Q: The target is an Immunity protein 35 domain-containing protein from Xanthomonas.

Target sequence: MDDILKSLRADVDNQESDDGYFSLGFLIDQERAGLPYNIGLCRDEIEDPGCLYIEADDQIHGFATRRARYAFNGNVLAIELLDDHVFHWTGSKVVKIIVPEGQAQQVAACVASMFSGIGG

Starting minibinder sequence: PSEPVARELAEVLKAVEKQGVTKEDIYRLAEEMGPLDYIIRSAFEIYDKREEIIEAFERKDYERVDALVAGVYRKVRYVIRLFREILRRLQ

The predicted pose of the binder on its target:
Amino acid sequence: MDDILKSLRADVDNQESDDGYFSLGFLIDQERAGLPYNIGLCRDEIEDPGCLYIEADDQIHGFATRRARYAFNGNVLAIELLDDHVFHWTGSKVVKIIVPEGQAQQVAACVASMFSGIGG
Amino acid sequence: PSEPVARELAEVLKAVEKQGVTKEDIYRLAEEMGPLDYIIRSAFEIYDKREEIIEAFERKDYERVDALVAGVYRKVRYVIRLFREILRRLQ
């Protein structure tokens, strides 16, 4: 389904001092009802190797996956789930997030690391 | 969490306690650092249990530490980093 979200702000953590830990969060513009408040992604290669954790709104909706991929074109991040999980607010396996232009490069670097080795 | 991560968590929580960090400090500084509600909520869950986590780690009850952080375990290292940055900013 056409699930395009505008992110008001991204929080990016890809510091080298913490090998194998990456975190990415998006505050979502609440332009319409039924949108998640936030979407968070993190990866911890020490505690949970090869897993990407994704959460939107609340940890009750969180899940870990070993099979997902992304595409990043301009400032639009697309995430596709390749396992049996879905995004809770649509039931879709795909979400697109419009990233603030000033943060696009930071987000791009983080997702490249975060999705490394994750995918089909 | 693994024992090294549990140690790191206990050490940062001891510093939080010694510094007198409040929930208001956490909320304000976390908001300045990032608007991500999903990390702030996890930080509050861990903060509320700080005494129990420290006590469990000190008596080497690692199963209890795991139980105390079970709901947020995938985010524990991010919470540790958040507390470290809060401590740095309050100095």

A: All structures and binding changes described here are computed predictions, not measurements.

Q: What does Y78R do in the binder's helix 5?

A: It is predicted to boost binding. Tyr78 hydrogen-bonds to the target's Asp11 and rests against Asp13, Tyr21 and Ser23. Arg78 keeps the packing with Asp13 and Tyr21, along with a backbone hydrogen bond to Tyr21, and forms salt bridges with Asp11 and Asp13. A positive charge probably suits this acidic patch better than a neutral ring. This mutant becomes the parent.

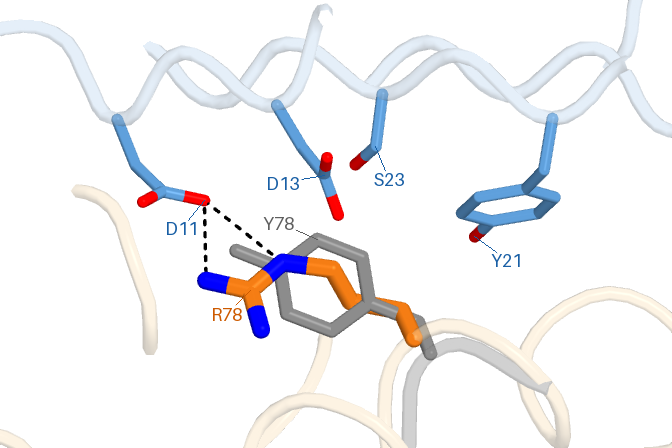
Y78R, with the old side chain in gray, the new one in orange, and target residues Asp11, Asp13, Tyr21 and Ser23 in blue. In every panel, a dashed line is a polar contact in that particular model; the text counts only contacts that most of the models share.

Q: And R77F, next door?

A: The modelled interaction gets weaker. Arg77 makes salt bridges with the target's Asp19 and Asp44, whereas Phe77 retains only the contact with Tyr21. The ring apparently cannot make up for the lost charge pairing, so Arg77 stays.

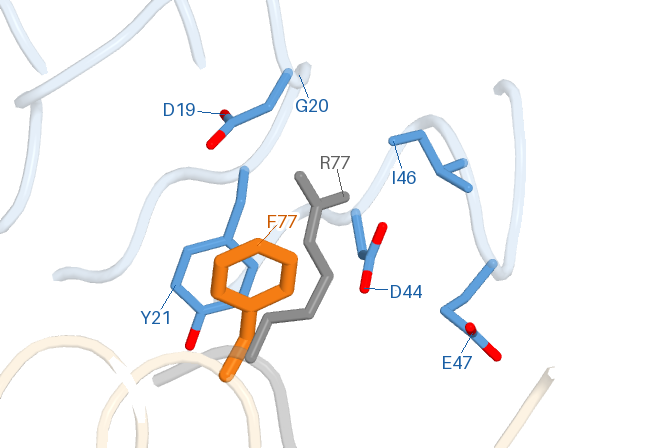
R77F beside target residues Asp19, Tyr21 and Asp44.

Q: How about D66L in helix 4?

A: That edit is predicted to be neutral. Neither aspartate nor leucine makes lasting contact with the target from here, which may be why the swap matters little. The parent is unchanged.

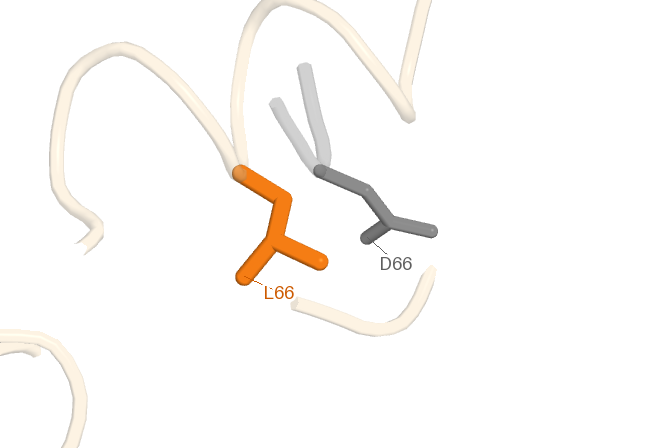
D66L, with no target residue near enough to draw.

Q: What happens with R41H in helix 3?

A: It is predicted to be harmless, but brings no gain and is not kept. Arg41 only grazes the target's Asp57 and Asp58 in this parent, and His41 has no stable partner, so there seems to be little to lose.

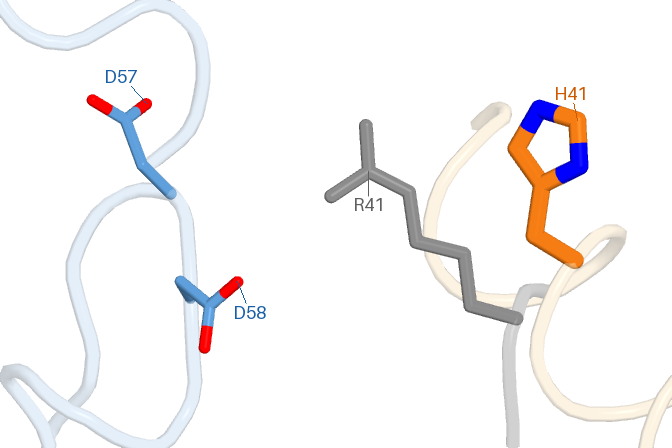
R41H near the target's Asp57 and Asp58.

Q: Back in helix 5, what does R78I do?

A: It is predicted to diminish binding. Ile78 preserves the packing against the target's Asp13 and Tyr21 and the backbone hydrogen bond, but gives up the salt bridges to Asp11 and Asp13. This suggests that arginine's charge contributes something packing cannot replace. The parent keeps Arg78.

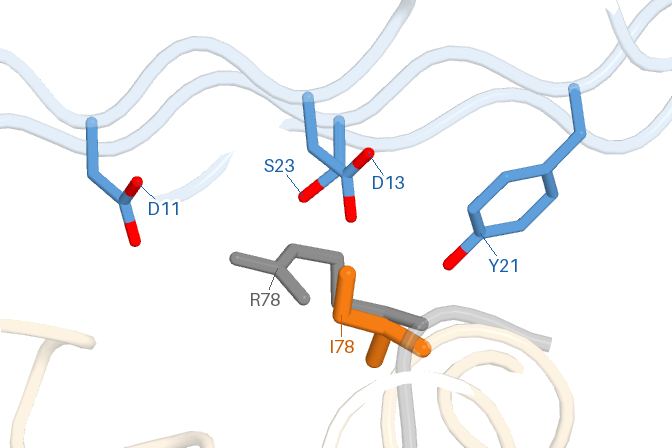
R78I with target residues Asp11, Asp13, Tyr21 and Ser23.

Q: What about G71H, in the loop before helix 5?

A: Predicted binding stays about the same. Gly71 brushes the target's Gln59, while His71 hydrogen-bonds to it through backbone and side chain. New hydrogen bonds need not pay off, perhaps because they replace bonds to water. The edit is left behind.

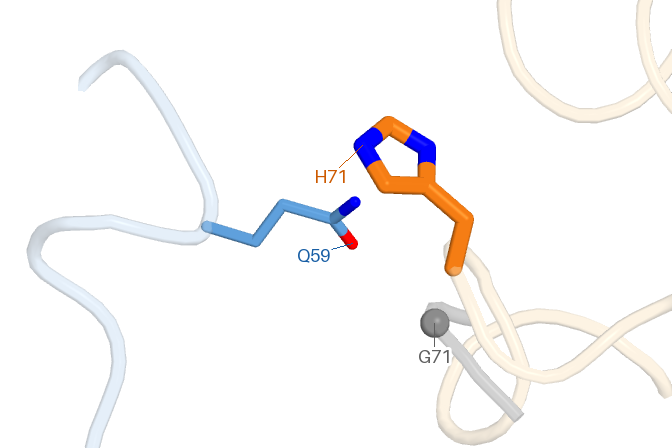
G71H next to the target's Gln59.

Q: And Y38F in helix 3?

A: This is predicted to be neutral. Tyr38 lies against the target's Gly40, and Phe38 also reaches Cys42 and Glu55. The hydroxyl looks dispensable in this parent, but the wider contact brings no clear benefit, and Tyr38 remains.

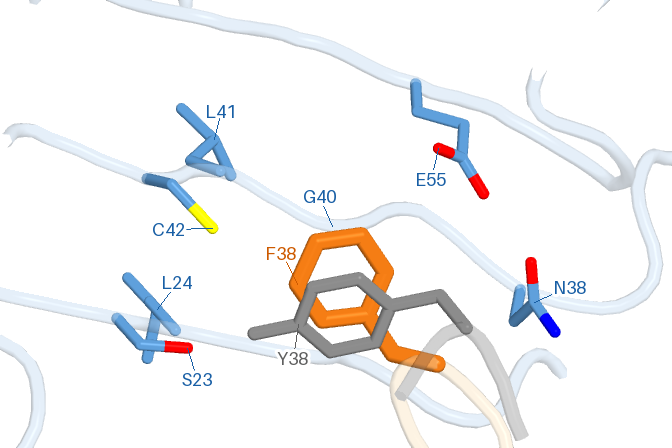
Y38F among target residues including Gly40, Cys42 and Glu55.

Q: What if E32Y in helix 2, D37H in helix 3 and R78M in helix 5 come together?

A: The combination is predicted to be deleterious. Position 32 has no lasting target contact either way, and His37 settles against the target's Leu27 and Tyr37. Met78 touches Tyr21 and Ser23 but lacks the salt bridges to Asp11 and Asp13. That loss echoes R78I and is a plausible cause, though the edits cannot be judged separately. None is kept.

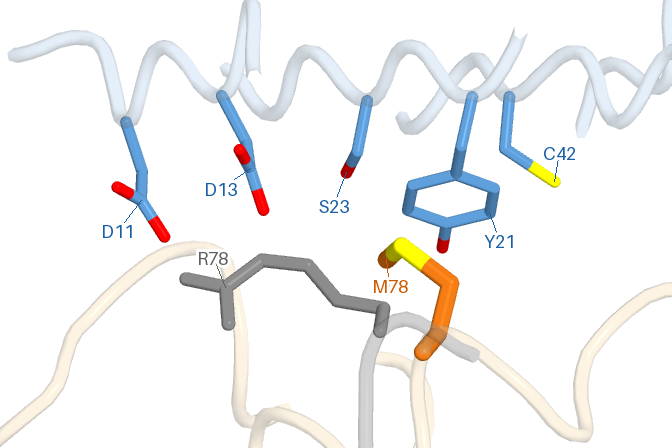
R78M with the target's Asp11, Asp13, Tyr21 and Ser23.

Q: How does the loop edit G71P fare with R74Y and R81H in helix 5?

A: Together they are predicted to be beneficial. Pro71 makes a backbone hydrogen bond with the target's Gln59, and its ring may stiffen the loop. Tyr74 trades arginine's salt bridge with Asp48 for a hydrogen bond, and its packing extends from Tyr53 to Asp48 and Ala64. His81 gives up salt bridges with Asp13 and Asp19, but hydrogen-bonds to Asp13 and Asp18 and lies against Gln15 and Tyr21. The binder's Lys75 also gains a hydrogen bond to Gln59.

Polar rings thus seem able to serve beside some of the target's acids, although no single edit can take the credit. This mutant is the new parent.

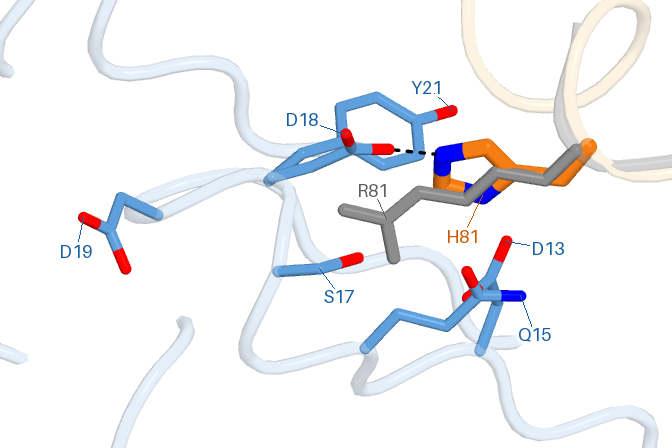
R81H amid target residues including Asp13, Gln15, Asp18, Asp19 and Tyr21.

Q: What comes of Y38H in helix 3 with R77Y and H81Q in helix 5?

A: The modelled interaction gets far weaker. In the parent, Tyr38 sits against the target's Asn38 and Gly40, Arg77 pairs with Asp44, and His81 hydrogen-bonds to Asp13 and Asp18. The mutant cannot be placed reliably on the target, so its contacts are unknown and cannot show which edit is responsible. The parent stands.

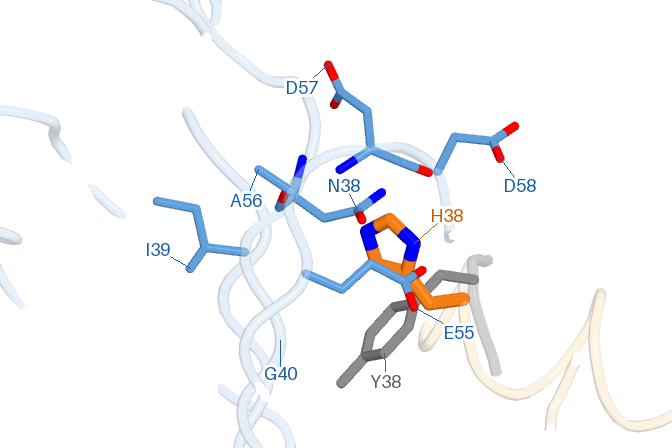
Y38H, overlaid on the parent's pose, near target residues Asn38, Gly40 and Glu55.

Q: What does R77V do by itself?

A: It is predicted to be harmful. Val77 still meets the target's Tyr21 but loses the salt bridge to Asp44, and the binder's Tyr73 and Lys75 lose hydrogen bonds to Glu47 and Gln59, respectively. As with phenylalanine, nonpolar contact seems a poor substitute for a long, charged side chain. Arg77 is retained.

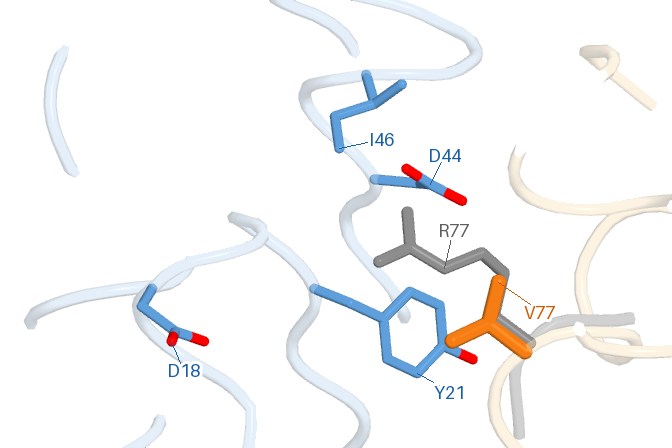
R77V beside the target's Asp18, Tyr21, Asp44 and Ile46.

Q: And L36P, in the loop before helix 3?

A: This edit is predicted to diminish binding and is dropped. Leu36 covers the target's Gly25, Phe26 and Leu27, while Pro36 touches Asp11 and Gly25. Hydrogen bonds from the binder's Pro71 and Tyr73 also disappear. Proline probably lacks the reach to cover that strand, and it may reshape the loop.

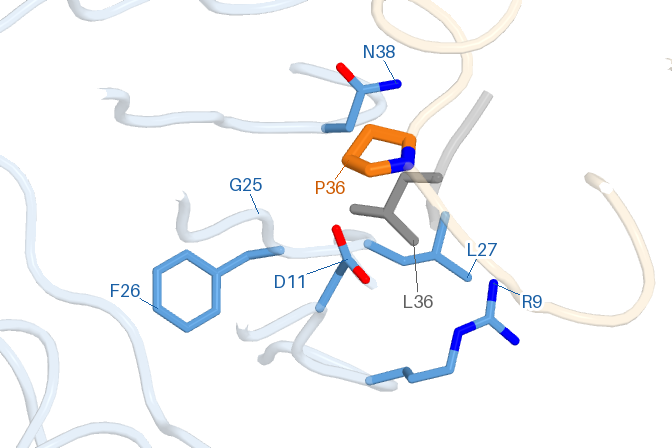
L36P with target residues including Asp11, Gly25, Phe26 and Leu27.

Q: What about Y38F in helix 3 combined with K75R and R77K in helix 5?

A: The set is predicted to be deleterious. Phe38 keeps contact with the target's Asn38 but not Gly40. Arg75 holds the salt bridge to Glu55 but loses the hydrogen bond to Gln59, and Lys77 pairs with Asp19 as well as Asp44. Elsewhere, the binder's Arg41, Pro71 and Tyr73 lose hydrogen bonds, and its Glu8 comes close to the similarly charged Asp19. Preserving charge is apparently not enough, though no one edit can be blamed. The parent stays as it is.

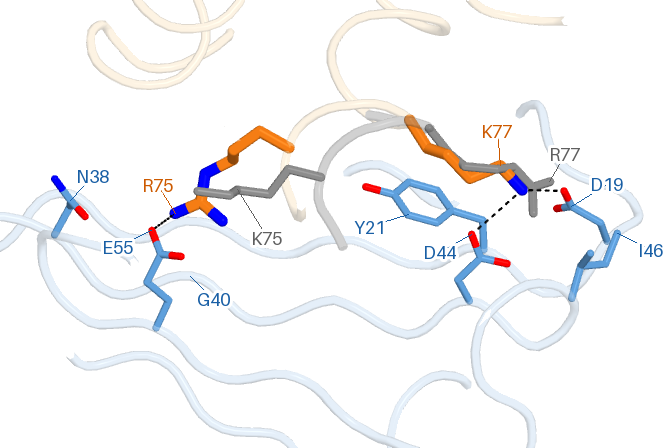
R77K and K75R with target residues including Asp19, Tyr21, Asp44 and Glu55.

Q: What does R77Y do alone?

A: It is predicted to diminish binding sharply, and is not adopted. Arg77's salt bridge with the target's Asp44 is impossible for tyrosine, and no trustworthy arrangement of the complex emerges. This edit could therefore account for the earlier result with Y38H and H81Q, but the contacts do not explain why the drop is so large.

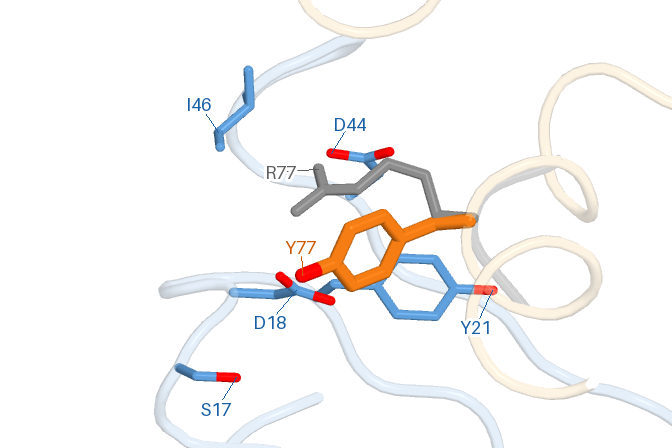
R77Y, overlaid on the parent's pose, near the target's Tyr21, Asp44 and Ile46.

Q: How about V5K in helix 1?

A: The modelled interaction is essentially unchanged. Like valine, Lys5 rests against the target's Glu47, and it adds a salt bridge to Asp44. Meanwhile the binder's Arg77 loses its packing with Asp44 and Tyr73 loses its hydrogen bond to Glu47, so gains and losses may cancel. Val5 stays.

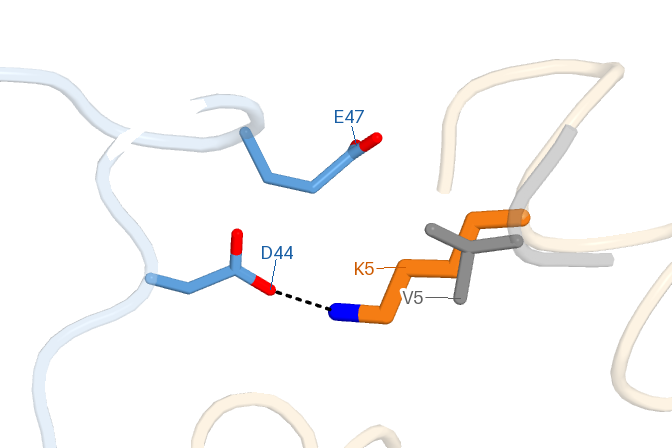
V5K next to target residues Asp44 and Glu47.

Q: And P35V, in the loop before helix 3?

A: It is predicted to be helpful, and is carried forward. Proline and valine both merely skim the target's Arg9 and Asp11, but the binder's neighboring Leu36 gains packing and a backbone hydrogen bond with Asp11. Removing proline's constraint may let the loop fit more closely against the strand.

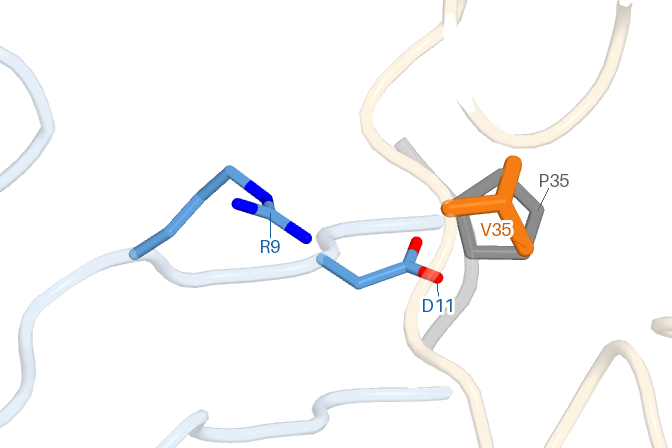
P35V near the target's Arg9 and Asp11.

Q: Which design comes out best overall?

A: The one carrying P35V, G71P, R74Y, Y78R and R81H, whose modelled interaction is far stronger than that of the starting design.

Final sequence: PSEPVARELAEVLKAVEKQGVTKEDIYRLAEEMGVLDYIIRSAFEIYDKREEIIEAFERKDYERVDALVAPVYYKVRRVIHLFREILRRLQ

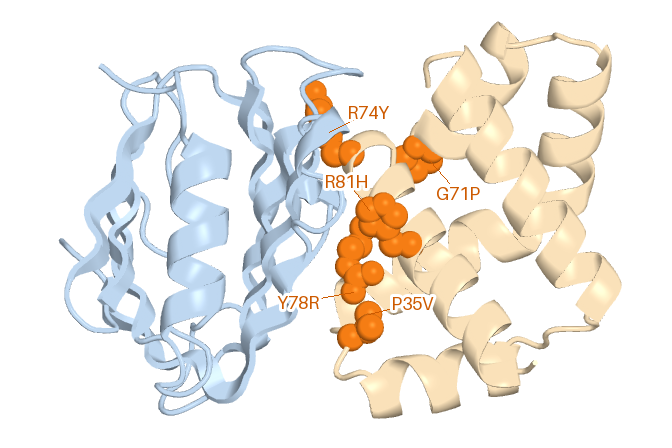
The whole final complex, with the target in pale blue, the binder in pale orange and the side chains that differ from the start as orange spheres.

Q: What does this target want from a binder?

A: The predictions favor a helix 5 that meets the target's acidic surface with well-placed positive charges. The clearest preferences are arginine at position 78, facing the target's Asp11 and Asp13, and arginine at 77, facing Asp44, with both lying against Tyr21. The binder's Lys75 adds a salt bridge to Glu55. Pro71 and the polar rings of Tyr74 and His81 are favored as a group.

Around the start of helix 3, the predictions favor valine over proline at 35, and leucine at 36 to cover the target's Gly25 to Leu27. Tyrosine or phenylalanine can serve at 38, over the target's Gly40.

They argue against uncharged replacements at 77 or 78, above all tyrosine at 77, and against proline at 36. An extra salt bridge or hydrogen bond, as from Lys5 or His71, does not by itself ensure stronger predicted binding.